# Reading a nanobody's interface with L-rhamnose mutarotase

The target is L-rhamnose mutarotase from Chloroflexota, an enzyme that interconverts the α and β forms of the sugar L-rhamnose. The binding site combines a proline-rich loop, neighbouring helices and hydrophobic side chains on nearby strands.

Target sequence, possibly one domain of the protein: MNMPDKKIIILHVDLAEDKSKIQEYIDYHADVWPEVIEDLRKRPVGRMRIYNSNNRLVMLLEVEKDFNIEDGIHIEPPQPKVAEWSTAMTPLLKKLENGKIDEWAPMNIVFDTKDYYQ

Starting binder, a 123-residue nanobody: QVQLQESGGGLVQAGGSLRLSCTTSGLTLSDAILSWFRQAPGEEREFVGAISGSTGYTDYADSVKGRFTISRDNAKNTFYLQMNSLKTEDTAVYYCAALKLVSKIFGQYYAYWGQGTQVTVSS

This is the structural model for those sequences.
Amino acid sequence: MNMPDKKIIILHVDLAEDKSKIQEYIDYHADVWPEVIEDLRKRPVGRMRIYNSNNRLVMLLEVEKDFNIEDGIHIEPPQPKVAEWSTAMTPLLKKLENGKIDEWAPMNIVFDTKDYYQ
Amino acid sequence: QVQLQESGGGLVQAGGSLRLSCTTSGLTLSDAILSWFRQAPGEEREFVGAISGSTGYTDYADSVKGRFTISRDNAKNTFYLQMNSLKTEDTAVYYCAALKLVSKIFGQYYAYWGQGTQVTVSS
């Protein structure tokens, strides 16, 4: 359930299909660098939760009601330690056929029982 | 295609100074975070410092703060690491890197690396 005047955006990204890289991602997020946490506090977002199954990641991101994900949530320019964190994460993500690294992308809701109940 | 090449490495006595250069091509410096790393044999690569190409904001590892300075010259597509008061523990291969934003949703960066230049500090 969303807080008043807030909504949850769902995003996804794939990690590389390498068990050691998947574990490395999880280990990094068990002890996130203080500078990264401070940066997240300054972003226009609320609670952030990341879930993993196999190489898949799903994020539940709390944002203000009028937030547009296409504007992005990063702070530009980032503090150098935050950029360093990102360069440590990027090799853990799945490499696509076009040579690009997979990116966090929003998902659309396709089914909600709320639309049928009452 | 983005290329980075370090120069200026060498042998220097403790207490001395050395300036490294990173010459770039295929890159607009104001679009990147310009960084220096170093790696001693048998150790993991260590962050030294960085400068934002867009704002000039700098950050340094505690071990070099006050002794090392990063600067840039956009007209020459070059950025620098000025190393003063060098210590034997500063001995390493030094790498320059340019970190480019590849996705703004989360601020995903891709790093382009130079090939490294040896710095050896003797006592």
């Amino acid at each position: 359930m969303n807080m008043p005047d807030k909504k949850i955006i769902i995003l996804h990204v794939d990690l590389a299909e390498d068990k050691s890289k998947i574990q490395e991602y999880i280990d990094y997020h068990a002890d996130v660098w203080p500078e990264v946490i401070e940066d997240l506090r300054k972003r226009p977002v609320g609670r952030m939760r990341i879930y993993n199954s196999n190489n898949r990641l799903v994020m539940l991101l709390e944002v203000e009601k009028d937030f547009n994900i296409e504007d992005g949530i990063h702070i530009e320019p980032p503090q150098p330690k935050v950029a360093e964190w990102s360069t440590a994460m990027t090799p853990l993500l799945k490499k696509l056929e076009n040579g690009k690294i997979d990116e966090w992308a929003p998902m659309n809701i396709v089914f909600d029982t709320k639309d049928y109940y009452q | 295609q983005v290329q980075l090449q370090e120069s200026g490495g060498g042998l220097v006595q403790a207490g001395g100074s050395l300036r490294l250069s990173c010459t770039t091509s295929g890159l607009t410096l104001s679009d990147a975070i310009l960084s220096w790393f170093r790696q001693a044999p048998g150790e993991e690569r260590e962050f030294v410092g960085a400068i934002s190409g867009s704002t000039g904001y700098t950050d340094y590892a505690d071990s070099v703060k006050g002794r090392f300075t990063i600067s840039r010259d956009n007209a020459k597509n070059t950025f620098y690491l000025q190393m003063n008061s060098l210590k034997t523990e500063d001995t390493a291969v030094y790498y320059c890197a340019a970190l480019k934003l590849v996705s703004k949703i989360f601020g995903q960066y891709y790093a382009y690396w130079g090939q490294g230049t040896q710095v050896t500090v003797s006592s």

Numbering runs sequentially along each chain, without an antibody scheme. Every structure and effect on binding described here comes from computation, not experiment. Each step mutates the best design so far.

## CDR3 and the edge of CDR2

Step 1 is I105W, in the binder's third complementarity-determining loop, CDR3. I105 rests against target I69 and shares a backbone hydrogen bond with target I73. The model estimates that I105W diminishes binding, so the starting design stays. The variant has no reliable pose from which to read contacts, but tryptophan may simply be too bulky here.

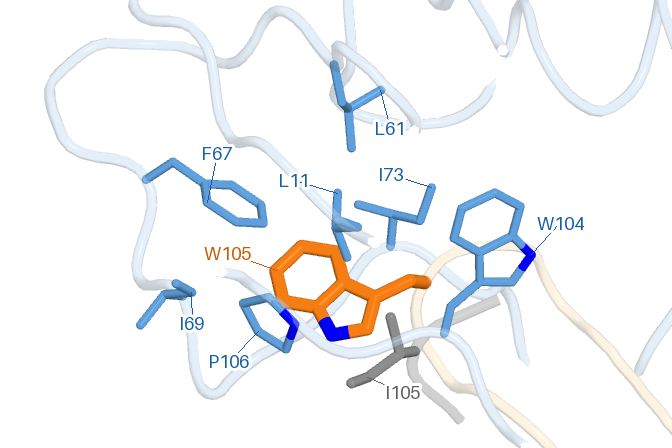
I105W near target I69, I73 and W104, with the old side chain gray, the new one orange and target residues blue. In every panel, a dashed line is a polar contact in that particular model; a bond that most other predictions lack is treated as absent in the text.

Step 2 is T55I/S103R. Binder T55, in CDR2, touches target P77, while binder S103 touches target E103. Predicted affinity goes down, and the pair is dropped. Arginine beside glutamate looks attractive on paper, but the modelled complex is too uncertain to show a salt bridge or to implicate either mutation.

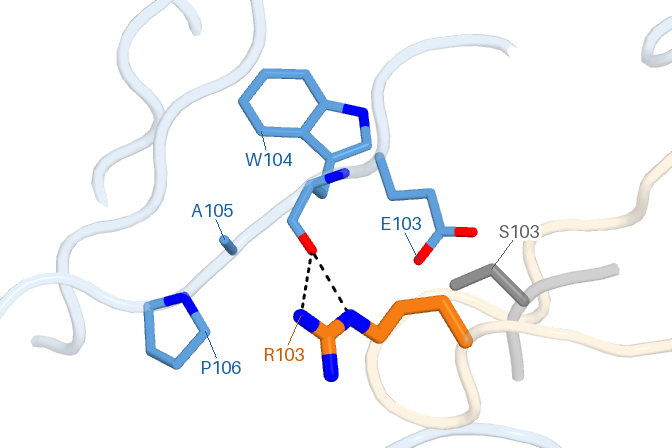
S103R beside target E103, W104, A105 and P106.

Step 3 is I105L/Y109I. Binder I105 meets target I69 and I73. Y109 hydrogen-bonds to target E76, lies against P78, A83 and S86, and bonds through its backbone to S86 and T90. The variant is expected to fall short of the starting design and is set aside. Its placement is uncertain, though losing tyrosine's ring or moving the branch point at 105 could each spoil the fit.

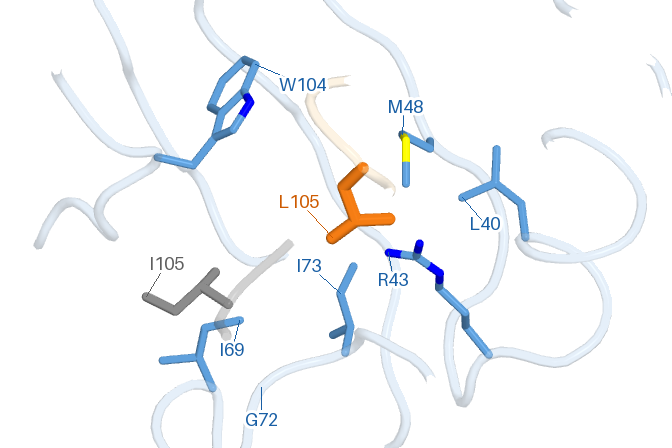
I105L laid onto the earlier pose, among target L40, I69, I73 and W104.

Step 4 is Y109F/A111P. It removes the hydroxyl through which binder Y109 reaches target E76 and replaces an alanine that touches target T87. The predicted result is an improvement in binding, and both mutations carry forward.

F109 loses the E76 bond but keeps the packing and backbone bonds, while P111 contacts target T90 as well as T87. Binder Y110 gains target I101, K104 trades target H74 for a backbone bond with I73, and G107 loses its bond to target S86. Proline may stiffen the loop in a useful shape, but neither mutation is tested alone.

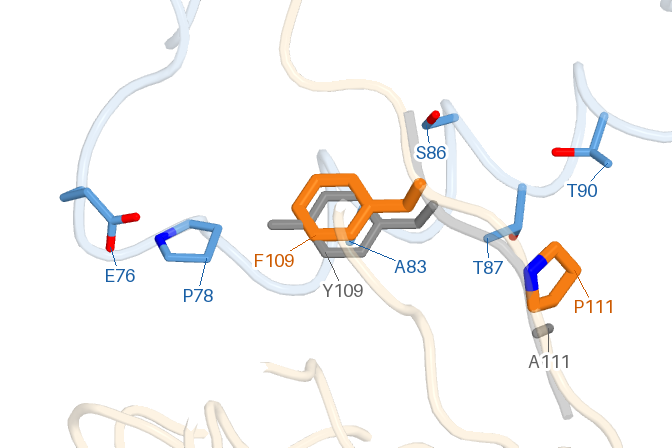
Y109F/A111P with target E76, P78, S86, T87 and T90.

Step 5 is Q108K. Binder Q108 hydrogen-bonds to the backbone of target D102 and W104 and leans on E103. Q108K is expected to weaken binding greatly, so glutamine stays. No dependable pose emerges; plausibly, lysine's charged tip cannot reproduce the amide's hydrogen-bond geometry.

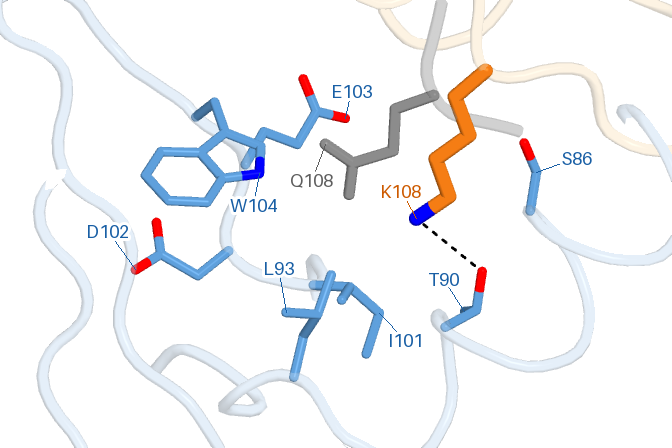
Q108K near target L93, D102, E103 and W104.

## The proline-rich loop and the adjoining helix

Step 6 is I33F/D59P. Binder I33, in CDR1, sits against target P78, P80 and A83, and binder D59, in CDR2, also meets P80. The model estimates that the pair diminishes binding, and neither mutation is kept. Without a trustworthy pose, the cause is a guess: phenylalanine may crowd the target loop, or proline may distort the binder's backbone.

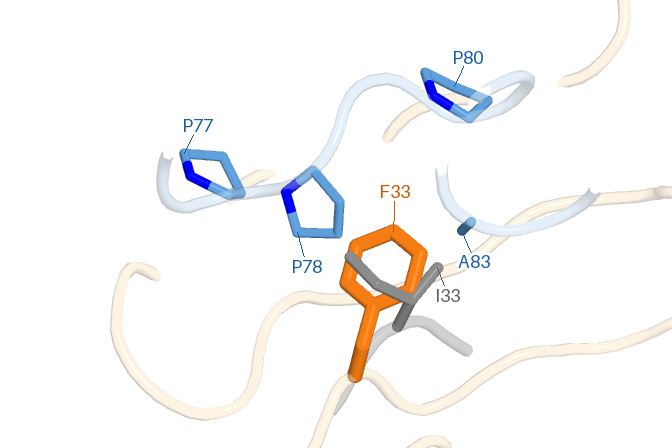
I33F beside target P77, P78, P80 and A83.

Step 7 is Q108Y, replacing the glutamine that bonds to the backbone of target D102 and W104. Predicted affinity goes down sharply, and the best design so far is unchanged. The model cannot place this variant with confidence. Like lysine, tyrosine lacks the amide, which this version of the interface may depend on.

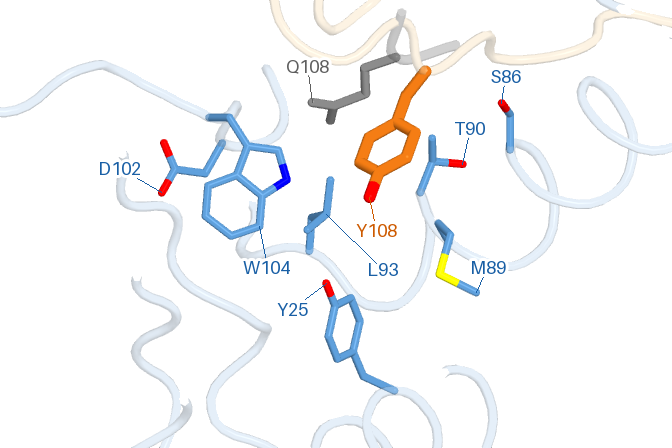
Q108Y among target S86, M89, L93, D102 and W104.

Step 8 is Y57N, in CDR2, where the tyrosine lies against target P80. The variant is expected to surpass the best design so far in binding, and it takes over that role.

N57 only grazes target E76 and P77, but other contacts shift. Binder S54 gains a hydrogen bond to target E76, I33 reaches target P77, and K104 moves its backbone bond from target I73 to H74. Binder L99 and L101 lose target T87 and H74, respectively. The benefit is probably indirect, with the smaller residue letting the nanobody settle differently.

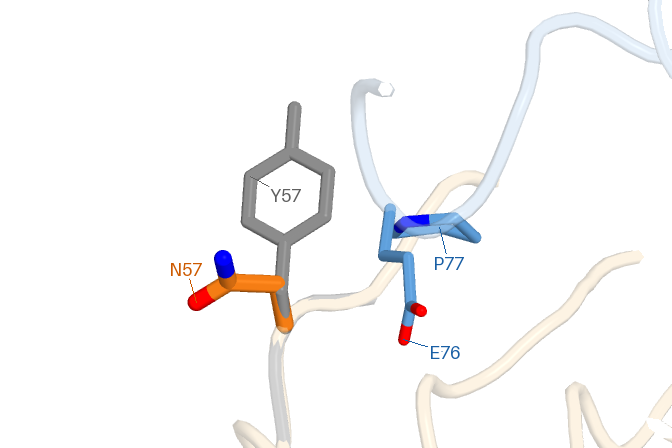
Y57N near target E76 and P77, with the old binder laid onto the new pose.

Step 9 is Q108Y/F109Y. By now binder Q108 only brushes target S86, M89, T90 and L93. F109 rests on target P78, with backbone bonds to S86 and T90. Were the binder to take on both mutations, the modelled result would be stronger binding, so both are adopted.

Y108 lies along target S86, M89 and L93. Y109 regains its bond to target E76 and I105 gains target W104, although binder G107 and Y109 lose their backbone bonds to S86. Compare step 7: glutamine has since lost its hydrogen bonds, so replacing it may now cost little. The restored hydroxyl at 109 could also account for the gain.

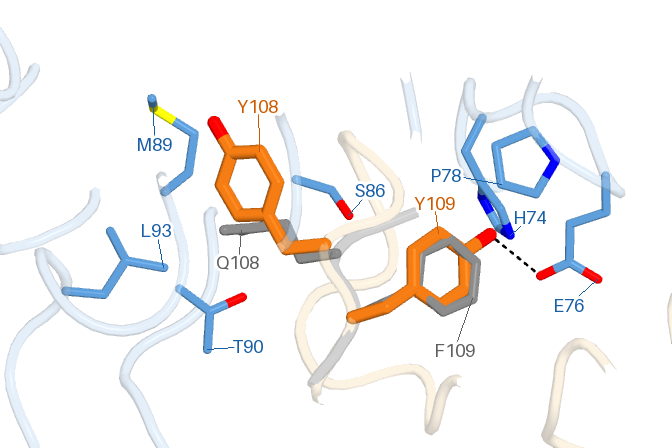
Q108Y/F109Y with target E76, P78, S86, M89 and L93.

## CDR1 and CDR2 around target E76

Step 10 is I33E. Binder I33 now spans target E76, P77 and P78. The mutation is expected to weaken binding severely and is discarded. The pose is unresolved, but a carboxylate would likely be repelled by E76 and make a poor partner for nonpolar proline rings.

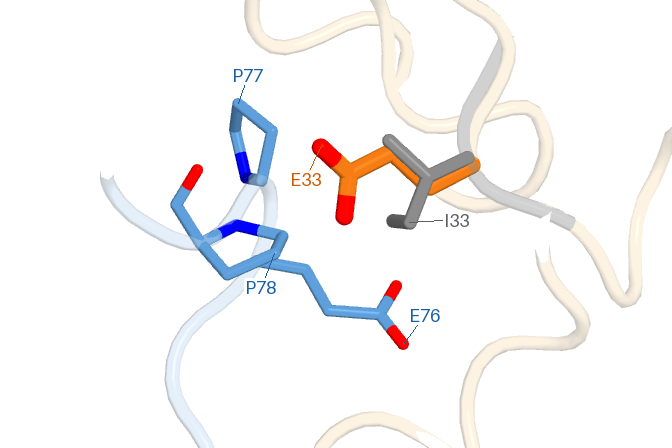
I33E laid onto the earlier pose, beside target E76, P77 and P78.

Step 11 is S52Y/N57Y. Binder S52 hydrogen-bonds to target E76 and nestles against it and P77, while N57 now bonds to E76's backbone. The model estimates that the pair greatly diminishes binding, so both small residues stay.

Y52 contacts target P77 and P78 and bonds to the P78 backbone, but Y57 finds no lasting partner. Both positions lose their E76 bonds, binder I33 loses target E76 and P77, and framework F47 loses target P80. The rings seem to disrupt the fit around this loop by more than new CDR3 contacts with target T87 and T90 can repay.

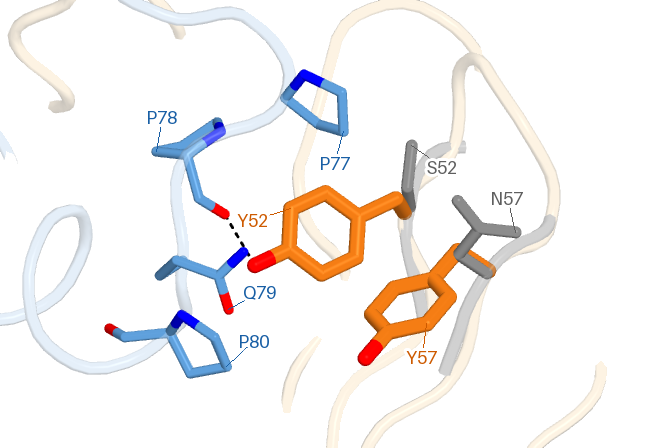
S52Y/N57Y near target P77, P78, Q79 and P80, with the old binder laid onto the new pose.

Step 12 is T55Y, at a threonine that just skims target E76. Predicted affinity goes down steeply, and T55 is retained. Y55 presses against E76 and binder N57 gains target P77, but binder S52 loses P77 and I105 loses its packing against target I73. The ring may nudge its neighbours out of place, though these modest changes do not fully explain so large a drop.

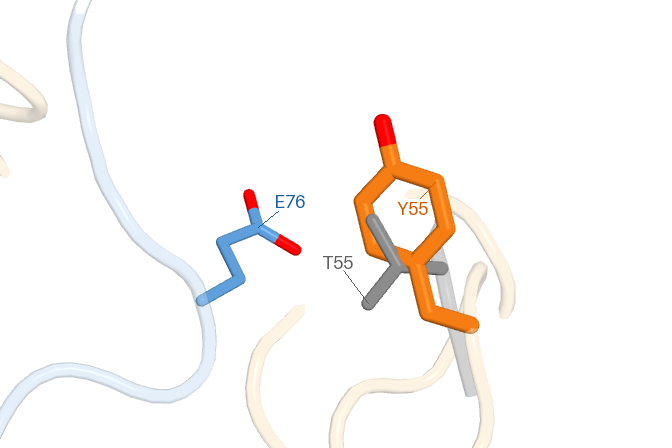
T55Y beside target E76.

## The CDR3 tip and the rim

Step 13 is F106M. Binder F106 sits among target M48, M59 and W104, with a backbone hydrogen bond to R43. Given F106M, the variant is expected to bind better than the best design so far, and it carries forward.

M106 keeps those contacts and adds target I73, against which binder I105 stops packing. Binder G107 recovers its bond to target S86. Flexible methionine probably follows the contours of this hydrophobic patch better than a rigid ring.

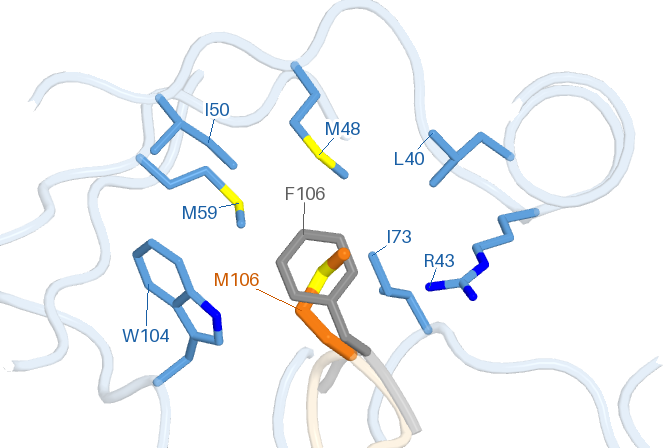
F106M among target R43, M48, M59, I73 and W104.

Step 14 is A32S/Y110E. Binder A32, in CDR1, has no persistent target contact, and Y110 only grazes target T90. The computed result is essentially no change in binding, so the pair is not kept. S32 remains out of contact and E110 just brushes T90, suggesting that neither position contributes much.

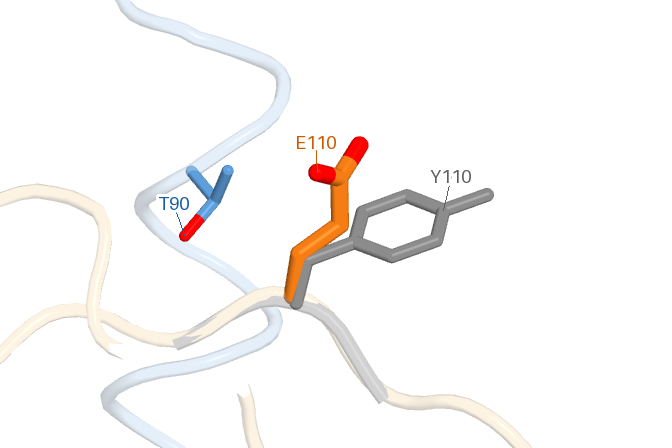
Y110E beside target T90.

Step 15 is D31N, at another CDR1 position with no stable hold on the target. D31N is expected to leave binding about as it is, and D31 stays. N31 finds no partner either, which likely explains the tolerance. Binder N57 loses its bond to the backbone of target E76 at no evident cost.

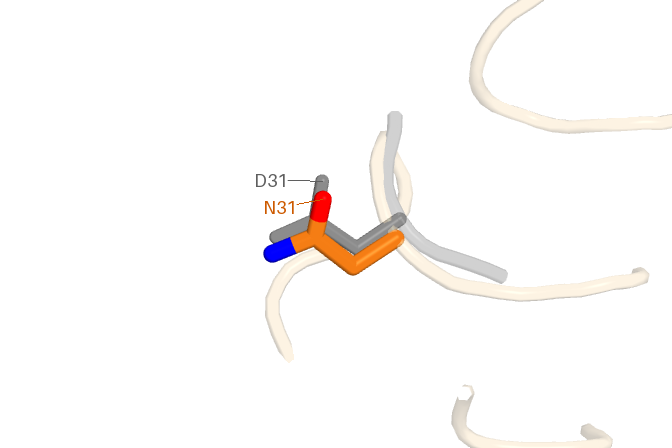
D31N, with no target residue close enough to be drawn.

## The interface as a whole

The best design overall comes from step 13. It carries Y57N/F106M/Q108Y/A111P, with position 109 back at tyrosine. Its interface is modelled with confidence, and it is predicted to bind far better than the start.

Final sequence: QVQLQESGGGLVQAGGSLRLSCTTSGLTLSDAILSWFRQAPGEEREFVGAISGSTGNTDYADSVKGRFTISRDNAKNTFYLQMNSLKTEDTAVYYCAALKLVSKIMGYYYPYWGQGTQVTVSS

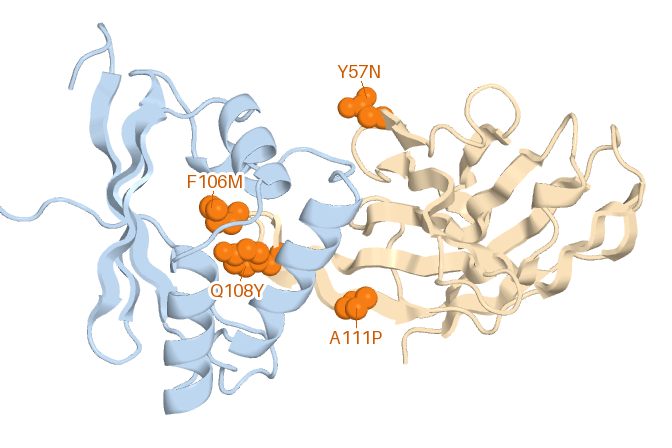
The final complex, with the target pale blue, the binder pale orange and side chains that differ from the start as orange spheres.

The predictions favor a hydrophobic CDR3 tip of moderate size: I105 against target I69 and W104, and flexible M106 among target M48, M59, I73 and W104. Backbone hydrogen bonds hold this loop in place. Binder Y108 and P111 cover the target helix, while Y109 links it to E76 and P78. Both new residues arrived in paired mutations, and Q108Y alone fares badly in an earlier setting.

Around target E76 to P78, the predictions favor aliphatic I33 and small polar side chains at binder positions 52, 54, 55 and 57, with framework F47 against nearby P80. They disfavor a negative charge at 33, tyrosines in this part of CDR2, tryptophan at 105 and, where tested, lysine at 108. Binder positions 31, 32 and 110 appear tolerant of the mutations tried but offer no predicted gain.